# Interface replacements in an antibody against a Streptomyces HEAT repeat domain-containing protein

Target sequence: MTSNAGTEPRTDRTGPDRSASMRDAVSDSWSVRAAAGRRLAADAEVPEVAVVLGRLLLDAHNTFVTRETAEALLLRGDVPGLRLVLAALATADAQSGDQIQSAILNVCEQSREDIERLSELAAALVPDRDAGVREEARGLLGPGR

Starting antibody Fv, numbered sequentially along each chain: VH: QVQLQESGAEVMKPGASVKISCKATGYTRKNAATEWMKQRPGGGLEYIGEIYAEIGFIYYNEKFKGKATFTADTSSNTAYMQLSSLTSEDSAVYYCARVSALDTYWGQGTTLTVSS VL: DIELTQSPATLSVTPGDSVSLSCRASQSVKLSLHWYQQKSHEPPRLLIKYASVLLSGIPSRFSGSGSGTDFTLSINSVETEDFGMYFCGQTKGATKTFGGGTKLEIK

A model of the two together, with the target as the first chain:
């Protein structure tokens, strides 16, 4: 005789974790928002998550949130992560822009091999539909820092 | 050892067209642009635009749209710039450069004289 | 387009002098300002990228500073090989632009 009392309603593992991270992304606490940015980076291809990541990359109150979100997206090692970072960089003010560029340096430009890998990712974004992304991608394919 | 060799000097009449070549030898980066610059007497440099031959992307400075046309032959590692409807304002030295995140190399320049 | 204005147009100096060249942008280029040297009948050579980063093989007597709109190239103790044209160029905008140049010549 099997009991249904131990059977949980089906829950999407990504749904509950994502929902919590989406709530955390608007927390008054910068450390909670930064942690949300780190977790949400894995879902960067999801449209509503991409919007939230864009806000965290340009966090109004603390550029540590900007830095942590950018690094997490860059650590994906793929074009979708890089695209969000470059889209934010294209519109960033001086302080946010410096943190995003520091994230690129720290994650993507520590060796000749890193720079070559970054160049391959950036090459896919040179023909991007967004002018800001195109311009930033062209910048990455020119002289490095 | 990398060399960019541009085609030789040209003397042209107004209204003609010219095609300048830029052949890279010893250069193997896939994600480099070939950039084109104009330098008139008196020293000022103008960026004409760039072509990413392997990506298939071209950017023109708006000032040169309709004047300059970029093409490339990836099998011979050669980029081309055609200048159309020449006027005396087109008299200049034209440089190509191969530009990547890791290096930059310049051609020796092509002198164009358009006699009016 | 972002205009770059270089000054002075000409610097006449004796080897051993120290000099500064100015480049002003019509709007902020952040750090995306580069310095080039061009000798007679040669293509330009990149000296300094991103305002202050010397390229490999460039003598340490060259230095760059500034951000935003105001930039300076400094040459400490000019040597005879340093005479020629110096350009600033920016890559912040979609269209790269250059300053009009400063001629460094022997007095």
């Amino acid at each position: 005789m099997t009991s249904n009392a131990g059977t949980e309603p089906r829950t999407d593992r990504t749904g509950p974790d994502r929902s919590a991270s989406m709530r955390d992304a608007v927390s008054d606490s910068w450390s909670v928002r930064a942690a949300a940015g780190r977790r949400l980076a894995a879902d960067a291809e999801v449209p509503e998550v991409a919007v939230v990541l864009g806000r965290l990359l340009l966090d109004a109150h603390n550029t540590f949130v900007t830095r942590e979100t950018a690094e997490a997206l860059l650590l994906r090692g793929d074009v979708p992560g890089l695209r969000l970072v470059l889209a934010a960089l294209a519109t960033a003010d001086a302080q946010s822009g410096d943190q995003i560029q520091s994230a690129i340096l720290n994650v993507c430009e520590q060796s000749r091999e890193d720079i070559e890998r970054l160049s391959e990712l950036a090459a896919a974004l040179v023909p991007d539909r967004d002018a800001g992304v195109r311009e930033e991608a062209r910048g990455l394919l020119g002289p490095g820092r | 050892q990398v060399q960019l060799q541009e085609s030789g000097a040209e003397v042209m009449k107004p209204g003609a067209s010219v095609k300048i070549s830029c052949k890279a030898t010893g250069y193997t980066r896939k994600n480099a642009a070939t950039e084109w610059m104009k330098q008139r007497p008196g020293g000022g440099l103008e960026y004409i635009g760039e072509i990413y031959a392997e990506i298939g992307f071209i950017y023109y400075n708006e000032k040169f749209k309709g004047k300059a046309t970029f093409t490339a032959d990836t099998s011979s590692n050669t980029a081309y710039m055609q200048l159309s409807s020449l006027t005396s304002e087109d008299s200049a030295v034209y440089y190509c450069a191969r530009v990547s995140a890791l290096d930059t190399y310049w051609g020796q320049g092509t002198t164009l004289t358009v006699s009016s | 387009d972002i205009e770059l204005t270089q000054s002075p147009a000409t610097l006449s100096v004796t080897p051993g002098d120290s000099v500064s060249l100015s480049c002003r942008a019509s709007q902020s280029v952040k750090l995306s300002l580069h310095w080039y040297q061009q000798k007679s009948h040669e293509p330009p050579r990149l000296l300094i990228k991103y305002a202050s980063v010397l390229l490999s093989g460039i003598p340490s007597r060259f230095s760059g500073s500034g951000s935003g709109t105001d930039f300076t190239l400094s040459i400490n103790s000019v040597e005879t090989e340093d005479f020629g044209m110096y350009f600033c160029g920016q890559t912040k905008g979609a269209t790269k632009t250059f300053g009009g140049g400063t001629k460094l010549e022997i007095k």

All structures and binding outcomes described here are computed, not measured.

## Heavy-chain Tyr52 to Trp and Ser100 to Ala

The mutant with heavy-chain Trp52 and Ala100 is predicted to bind far more weakly than the starting design, which remains the incumbent. The larger ring trades target Arg138 for Ala123, while position 100 has little contact either way. The binder shifts, perhaps to accommodate tryptophan, and heavy-chain Arg29 loses its salt bridge to target Glu116.

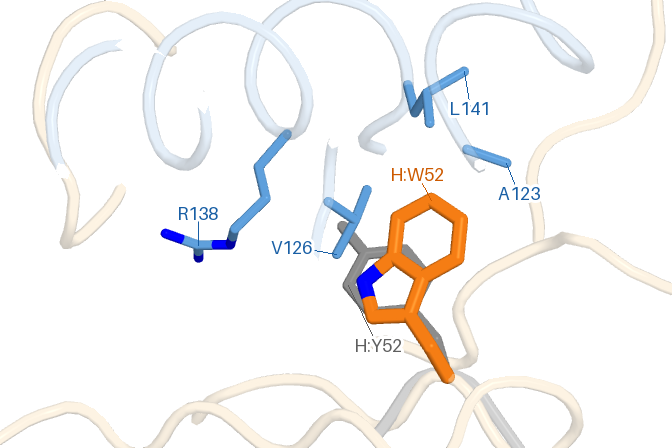
Heavy-chain Tyr52 (gray) to Trp (orange), with target Ala123, Val126, Arg138 and Leu141 (blue). Only one of the repeated predictions is pictured each time, with dashes for its possible hydrogen bonds; the text goes by what most predictions agree on, which may be fewer bonds.

## Light-chain Lys30 to His and Lys49 to Tyr

Predicted affinity increases with light-chain His30 and Tyr49, and this mutant becomes the incumbent. Histidine rests against target Ala94 and Gly97, whereas lysine only grazed the surface. Tyrosine keeps target Arg145 but gives up Gly144. Better packing or less positive charge near Arg145 may explain the gain.

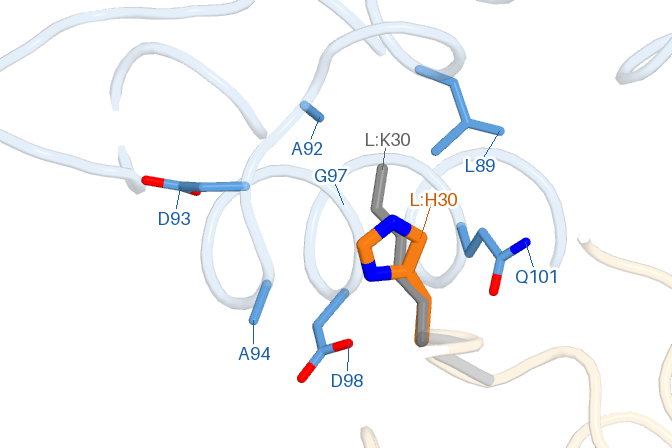
Light-chain Lys30 to His near target Ala94 and Gly97, the old binder overlaid on the new pose.

## Heavy-chain Tyr59 to Glu and Leu102 to Tyr

Heavy-chain Glu59 and Tyr102 have a strongly negative predicted effect, and no reliable pose emerges. In the incumbent, Tyr59 lies against target Arg138, and Leu102 against target Arg112, Ile115 and Glu116. Either patch may be disrupted.

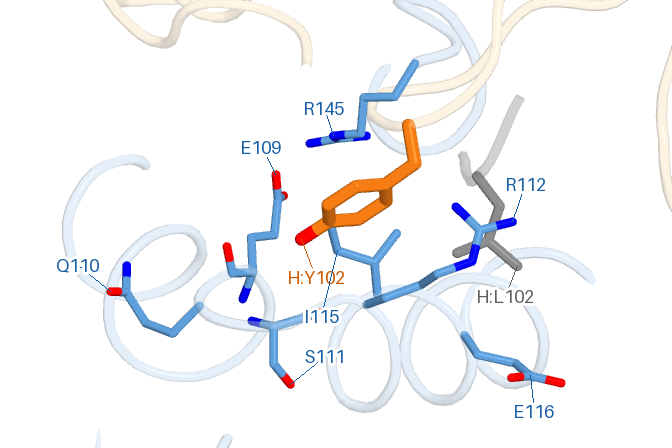
Heavy-chain Leu102 to Tyr, overlaid on the incumbent's pose, near target Arg112, Ile115 and Glu116.

## Heavy-chain Phe57 to Asn and Ser100 to His

With heavy-chain Asn57 and His100, predicted affinity decreases sharply, and the binder's placement is uncertain. Small, polar asparagine probably cannot reproduce phenylalanine's packing against target Val126, Arg134 and Arg138. Histidine may also crowd the target's C-terminal tail, which serine only brushed.

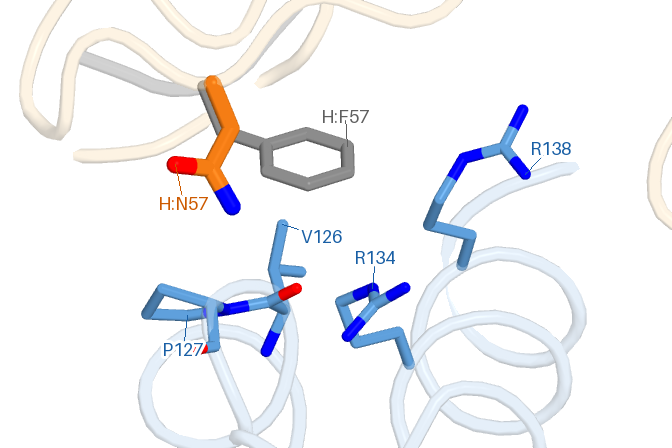
Heavy-chain Phe57 to Asn, overlaid on the incumbent's pose, near target Val126, Arg134 and Arg138.

## Heavy-chain Glu50 to Tyr and Tyr59 to Asp

The mutant carrying heavy-chain Tyr50 and Asp59 is predicted to bind much more weakly and lacks a dependable pose. Both original residues engage target Arg138, glutamate by a salt bridge and tyrosine by packing. The acid and the ring apparently cannot trade places.

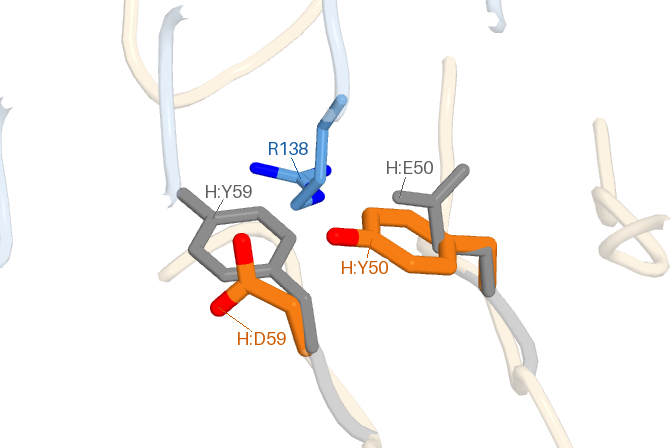
Heavy-chain Glu50 to Tyr and Tyr59 to Asp, overlaid on the incumbent's pose, near target Arg138.

## Heavy-chain Leu102 to Ser and light-chain Ala94 to Ser

Serine at both positions greatly decreases predicted affinity. Light-chain Ser94 keeps alanine's contacts and adds a hydrogen bond to target Glu135, but heavy-chain Ser102 scarcely reaches target Arg112 and Ile115. Losing leucine's hydrophobic packing is the likelier cause.

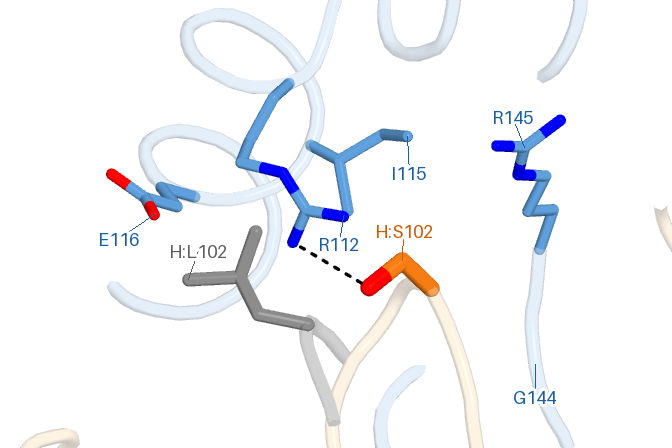
Heavy-chain Leu102 to Ser beside target Arg112, Ile115 and Glu116.

## Heavy-chain Ala101 to Arg and Leu102 to Thr

The predicted effect of heavy-chain Arg101 with Thr102 is negative. Where alanine leaned on target Leu141, arginine meets Ile115 and Leu140 and forms a salt bridge with Glu109, but approaches the target's positive Arg145. Threonine keeps target Arg112 and Ile115 and loses Glu116. Repulsion and reduced packing may outweigh the new contacts.

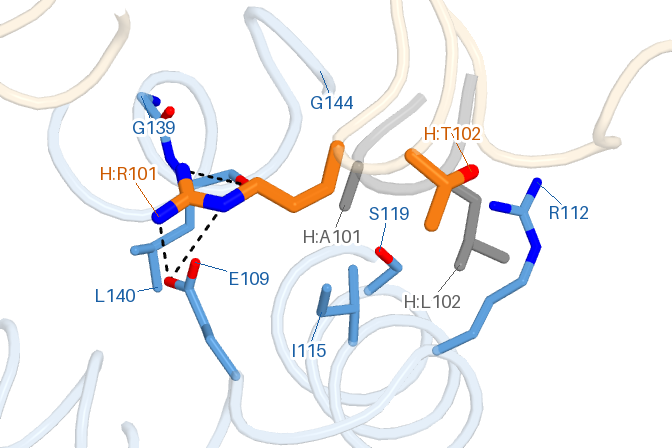
Heavy-chain Ala101 to Arg and Leu102 to Thr among target Glu109, Arg112, Ile115 and Leu140.

## Heavy-chain Leu102 to Phe and light-chain Ala94 to Gly

This phenylalanine and glycine mutant is predicted to bind more weakly. Heavy-chain Phe102 retains target Arg112 and Ile115 but exchanges Glu116 for Ser111. Light-chain Gly94 preserves the backbone hydrogen bond to target Arg138 yet has no side chain to meet Glu135. Either change could be responsible.

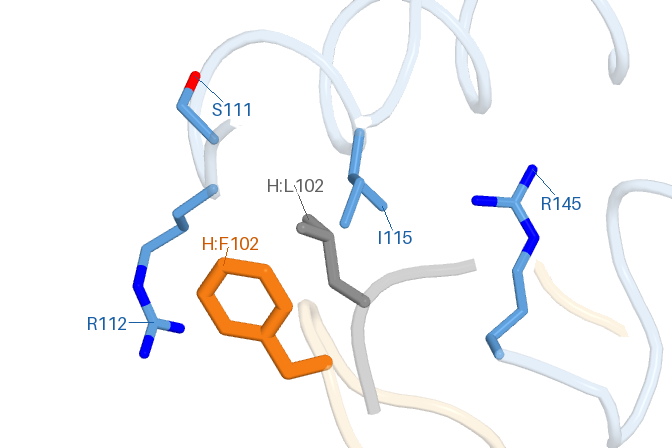
Heavy-chain Leu102 to Phe near target Ser111, Arg112 and Ile115, the old binder overlaid on the new pose.

## Heavy-chain Glu50 to Trp and light-chain Leu55 to Tyr

Predicted affinity decreases steeply with these two aromatic replacements, leaving the pose unresolved. Heavy-chain Trp50 cannot form glutamate's salt bridge to target Arg138, a plausible cost shared with the earlier tyrosine there. Light-chain Tyr55 may also disturb leucine's former contact with target Arg145.

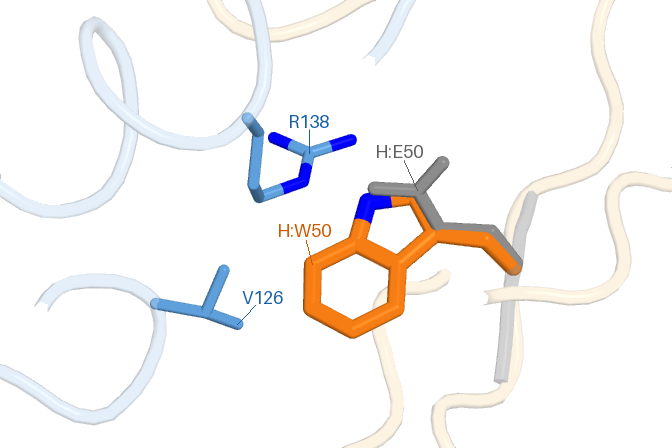
Heavy-chain Glu50 to Trp, overlaid on the incumbent's pose, near target Val126 and Arg138.

## Heavy-chain Phe57 to Leu and Val99 to Ile

Heavy-chain Leu57 and Ile99 yield a mutant predicted to bind far more weakly, with no trustworthy pose. Both replacements preserve hydrophobicity, so shape presumably matters, either where the ring covered target Val126, Arg134 and Arg138 or where valine met target Gly142.

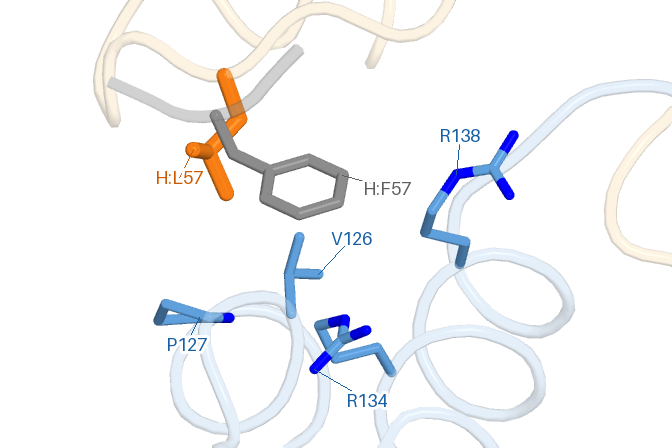
Heavy-chain Phe57 to Leu with target Val126, Arg134 and Arg138.

## Heavy-chain Val99 to Leu and light-chain Tyr49 to Arg

The predicted effect of heavy-chain Leu99 with light-chain Arg49 is strongly negative. Leucine touches target Pro143 as well as Gly142, while arginine abandons target Arg145 for a salt bridge with Glu109. Heavy-chain Ala101 loses its packing against target Leu141 and its hydrogen bond to Arg145, suggesting a poorer hold on the tail.

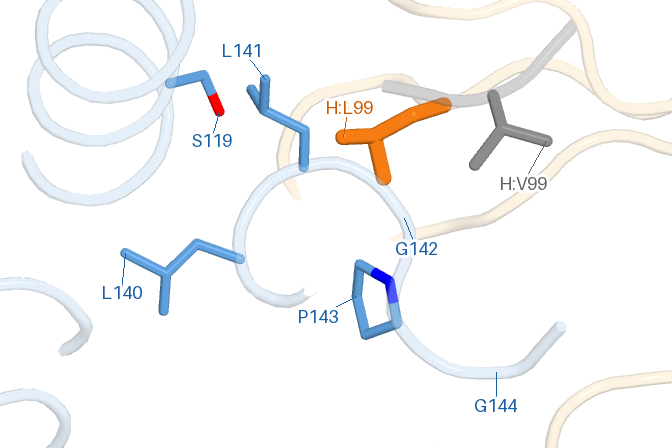
Heavy-chain Val99 to Leu beside target Leu141, Gly142 and Pro143.

## Light-chain Tyr49 to Trp and Thr91 to Lys

With light-chain Trp49 and Lys91, the mutant is predicted to bind more tightly and becomes the incumbent. Tryptophan keeps target Arg145 and extends to Leu105 and Glu109. Lysine, replacing a threonine with little contact, lies along target Arg138 and Gly139 despite the like charge. Heavy-chain Ser100 also gains a backbone hydrogen bond with target Gly144. Broader packing probably helps, though neither replacement can be credited alone.

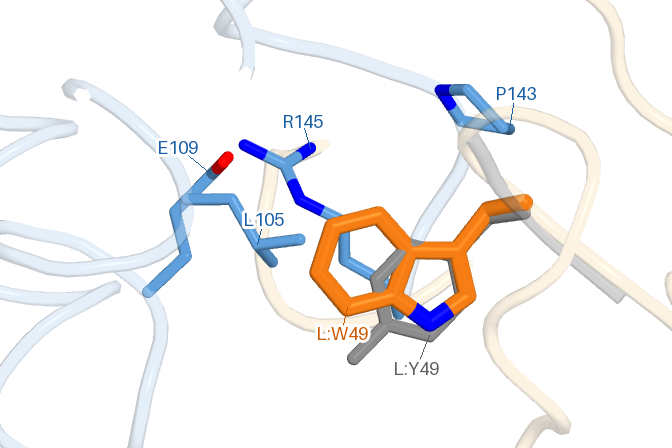
Light-chain Tyr49 to Trp beside target Leu105, Glu109 and Arg145.

## Heavy-chain Phe57 to Ser and light-chain Tyr50 to Gly

Heavy-chain Ser57 and light-chain Gly50 greatly decrease predicted affinity relative to the new incumbent. No convincing pose is found, plausibly because two rings vanish: phenylalanine from target Val126, Arg134 and Arg138, and tyrosine from target Leu105 and Glu109.

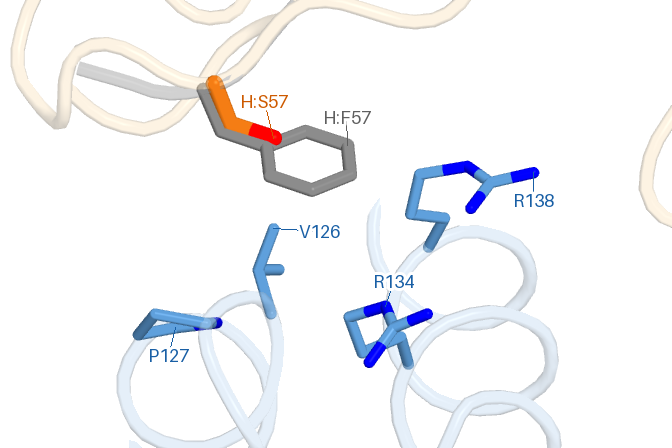
Heavy-chain Phe57 to Ser with target Val126, Arg134 and Arg138.

## Light-chain Trp49 to His and Tyr50 to Val

The mutant with light-chain His49 and Val50 is predicted to bind much more weakly. Histidine keeps target Arg145 and hydrogen-bonds to the Gly144 backbone, while valine hardly reaches the target. Neither covers target Leu105 and Glu109 as the larger rings did, which likely explains the decline.

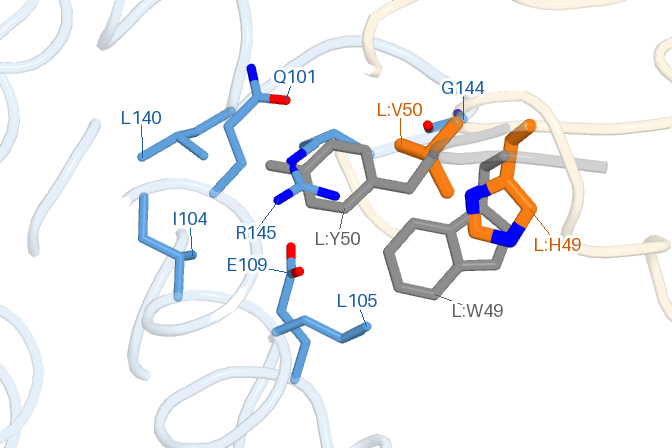
Light-chain Trp49 to His and Tyr50 to Val near target Leu105, Glu109, Gly144 and Arg145.

## Heavy-chain Val99 to Ile and light-chain Lys91 to Thr

Combining heavy-chain Ile99 with a return to light-chain Thr91 has a strongly negative predicted effect. Isoleucine presses on target Gly142, which valine only skims in the incumbent, and threonine meets target Pro143 instead of Arg138 and Gly139. Heavy-chain Ser100 and Ala101 lose backbone hydrogen bonds to target Gly144 and Leu141, respectively. Extra bulk at position 99 or the missing lysine may be to blame.

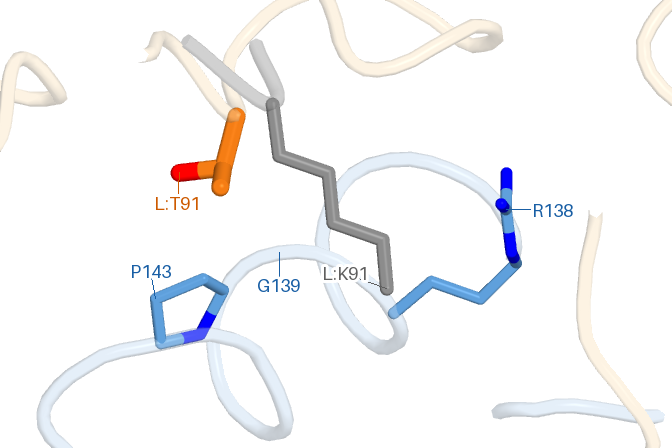
Light-chain Lys91 to Thr beside target Arg138, Gly139 and Pro143.

## Heavy-chain Tyr59 to Ser and light-chain Trp49 to Met

Predicted affinity decreases with heavy-chain Ser59 and light-chain Met49. Serine substitutes a hydrogen bond for tyrosine's packing against target Arg138, and methionine keeps target Arg145 but loses Leu105 and Glu109. The new bond apparently does not repay the lost aromatic surface.

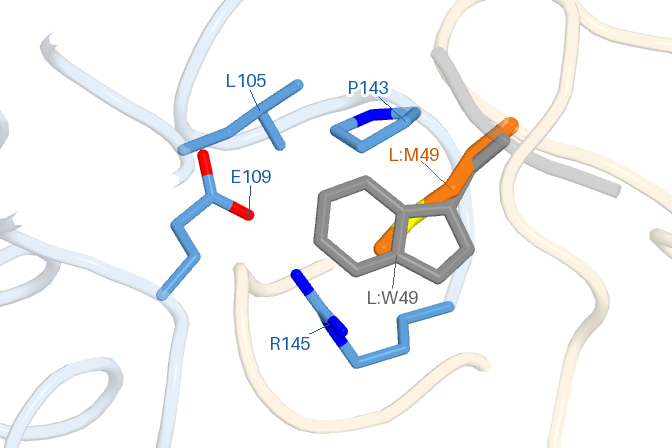
Light-chain Trp49 to Met beside target Leu105, Glu109 and Arg145.

## What the target wants from a binder

The best design carries light-chain Lys30 to His, Lys49 to Trp and Thr91 to Lys, and is predicted to bind more tightly than the start.

Final sequence: VH: QVQLQESGAEVMKPGASVKISCKATGYTRKNAATEWMKQRPGGGLEYIGEIYAEIGFIYYNEKFKGKATFTADTSSNTAYMQLSSLTSEDSAVYYCARVSALDTYWGQGTTLTVSS VL: DIELTQSPATLSVTPGDSVSLSCRASQSVHLSLHWYQQKSHEPPRLLIWYASVLLSGIPSRFSGSGSGTDFTLSINSVETEDFGMYFCGQKKGATKTFGGGTKLEIK

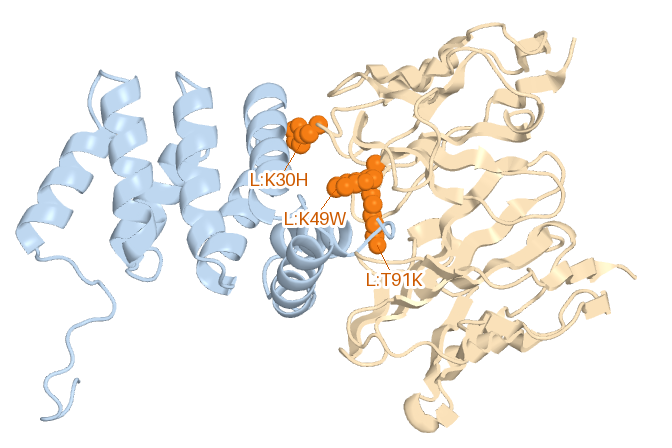
The final complex, with the target pale blue, the binder pale orange and the replaced side chains as orange spheres.

Because every mutant pairs two replacements, preferences at single positions are inferences. Around target Arg138, the predictions favor an acid at heavy-chain position 50 surrounded by heavy-chain Tyr52, Phe57 and Tyr59, with light-chain Lys91 alongside. Against target Arg112, Ile115 and Glu116, they favor the medium-sized, hydrophobic heavy-chain Leu102. Target Leu105 and Glu109 appear to suit large rings, light-chain Trp49 and Tyr50, while light-chain His30 covers target Ala94 and Gly97. Along the target's tail, compact residues are favored at heavy-chain positions 99 to 101, where Ser100 and Ala101 form backbone hydrogen bonds.

The predictions argue against removing the acid or shrinking the rings around target Arg138, enlarging heavy-chain Tyr52 or Val99, and sacrificing close packing for a new hydrogen bond or salt bridge.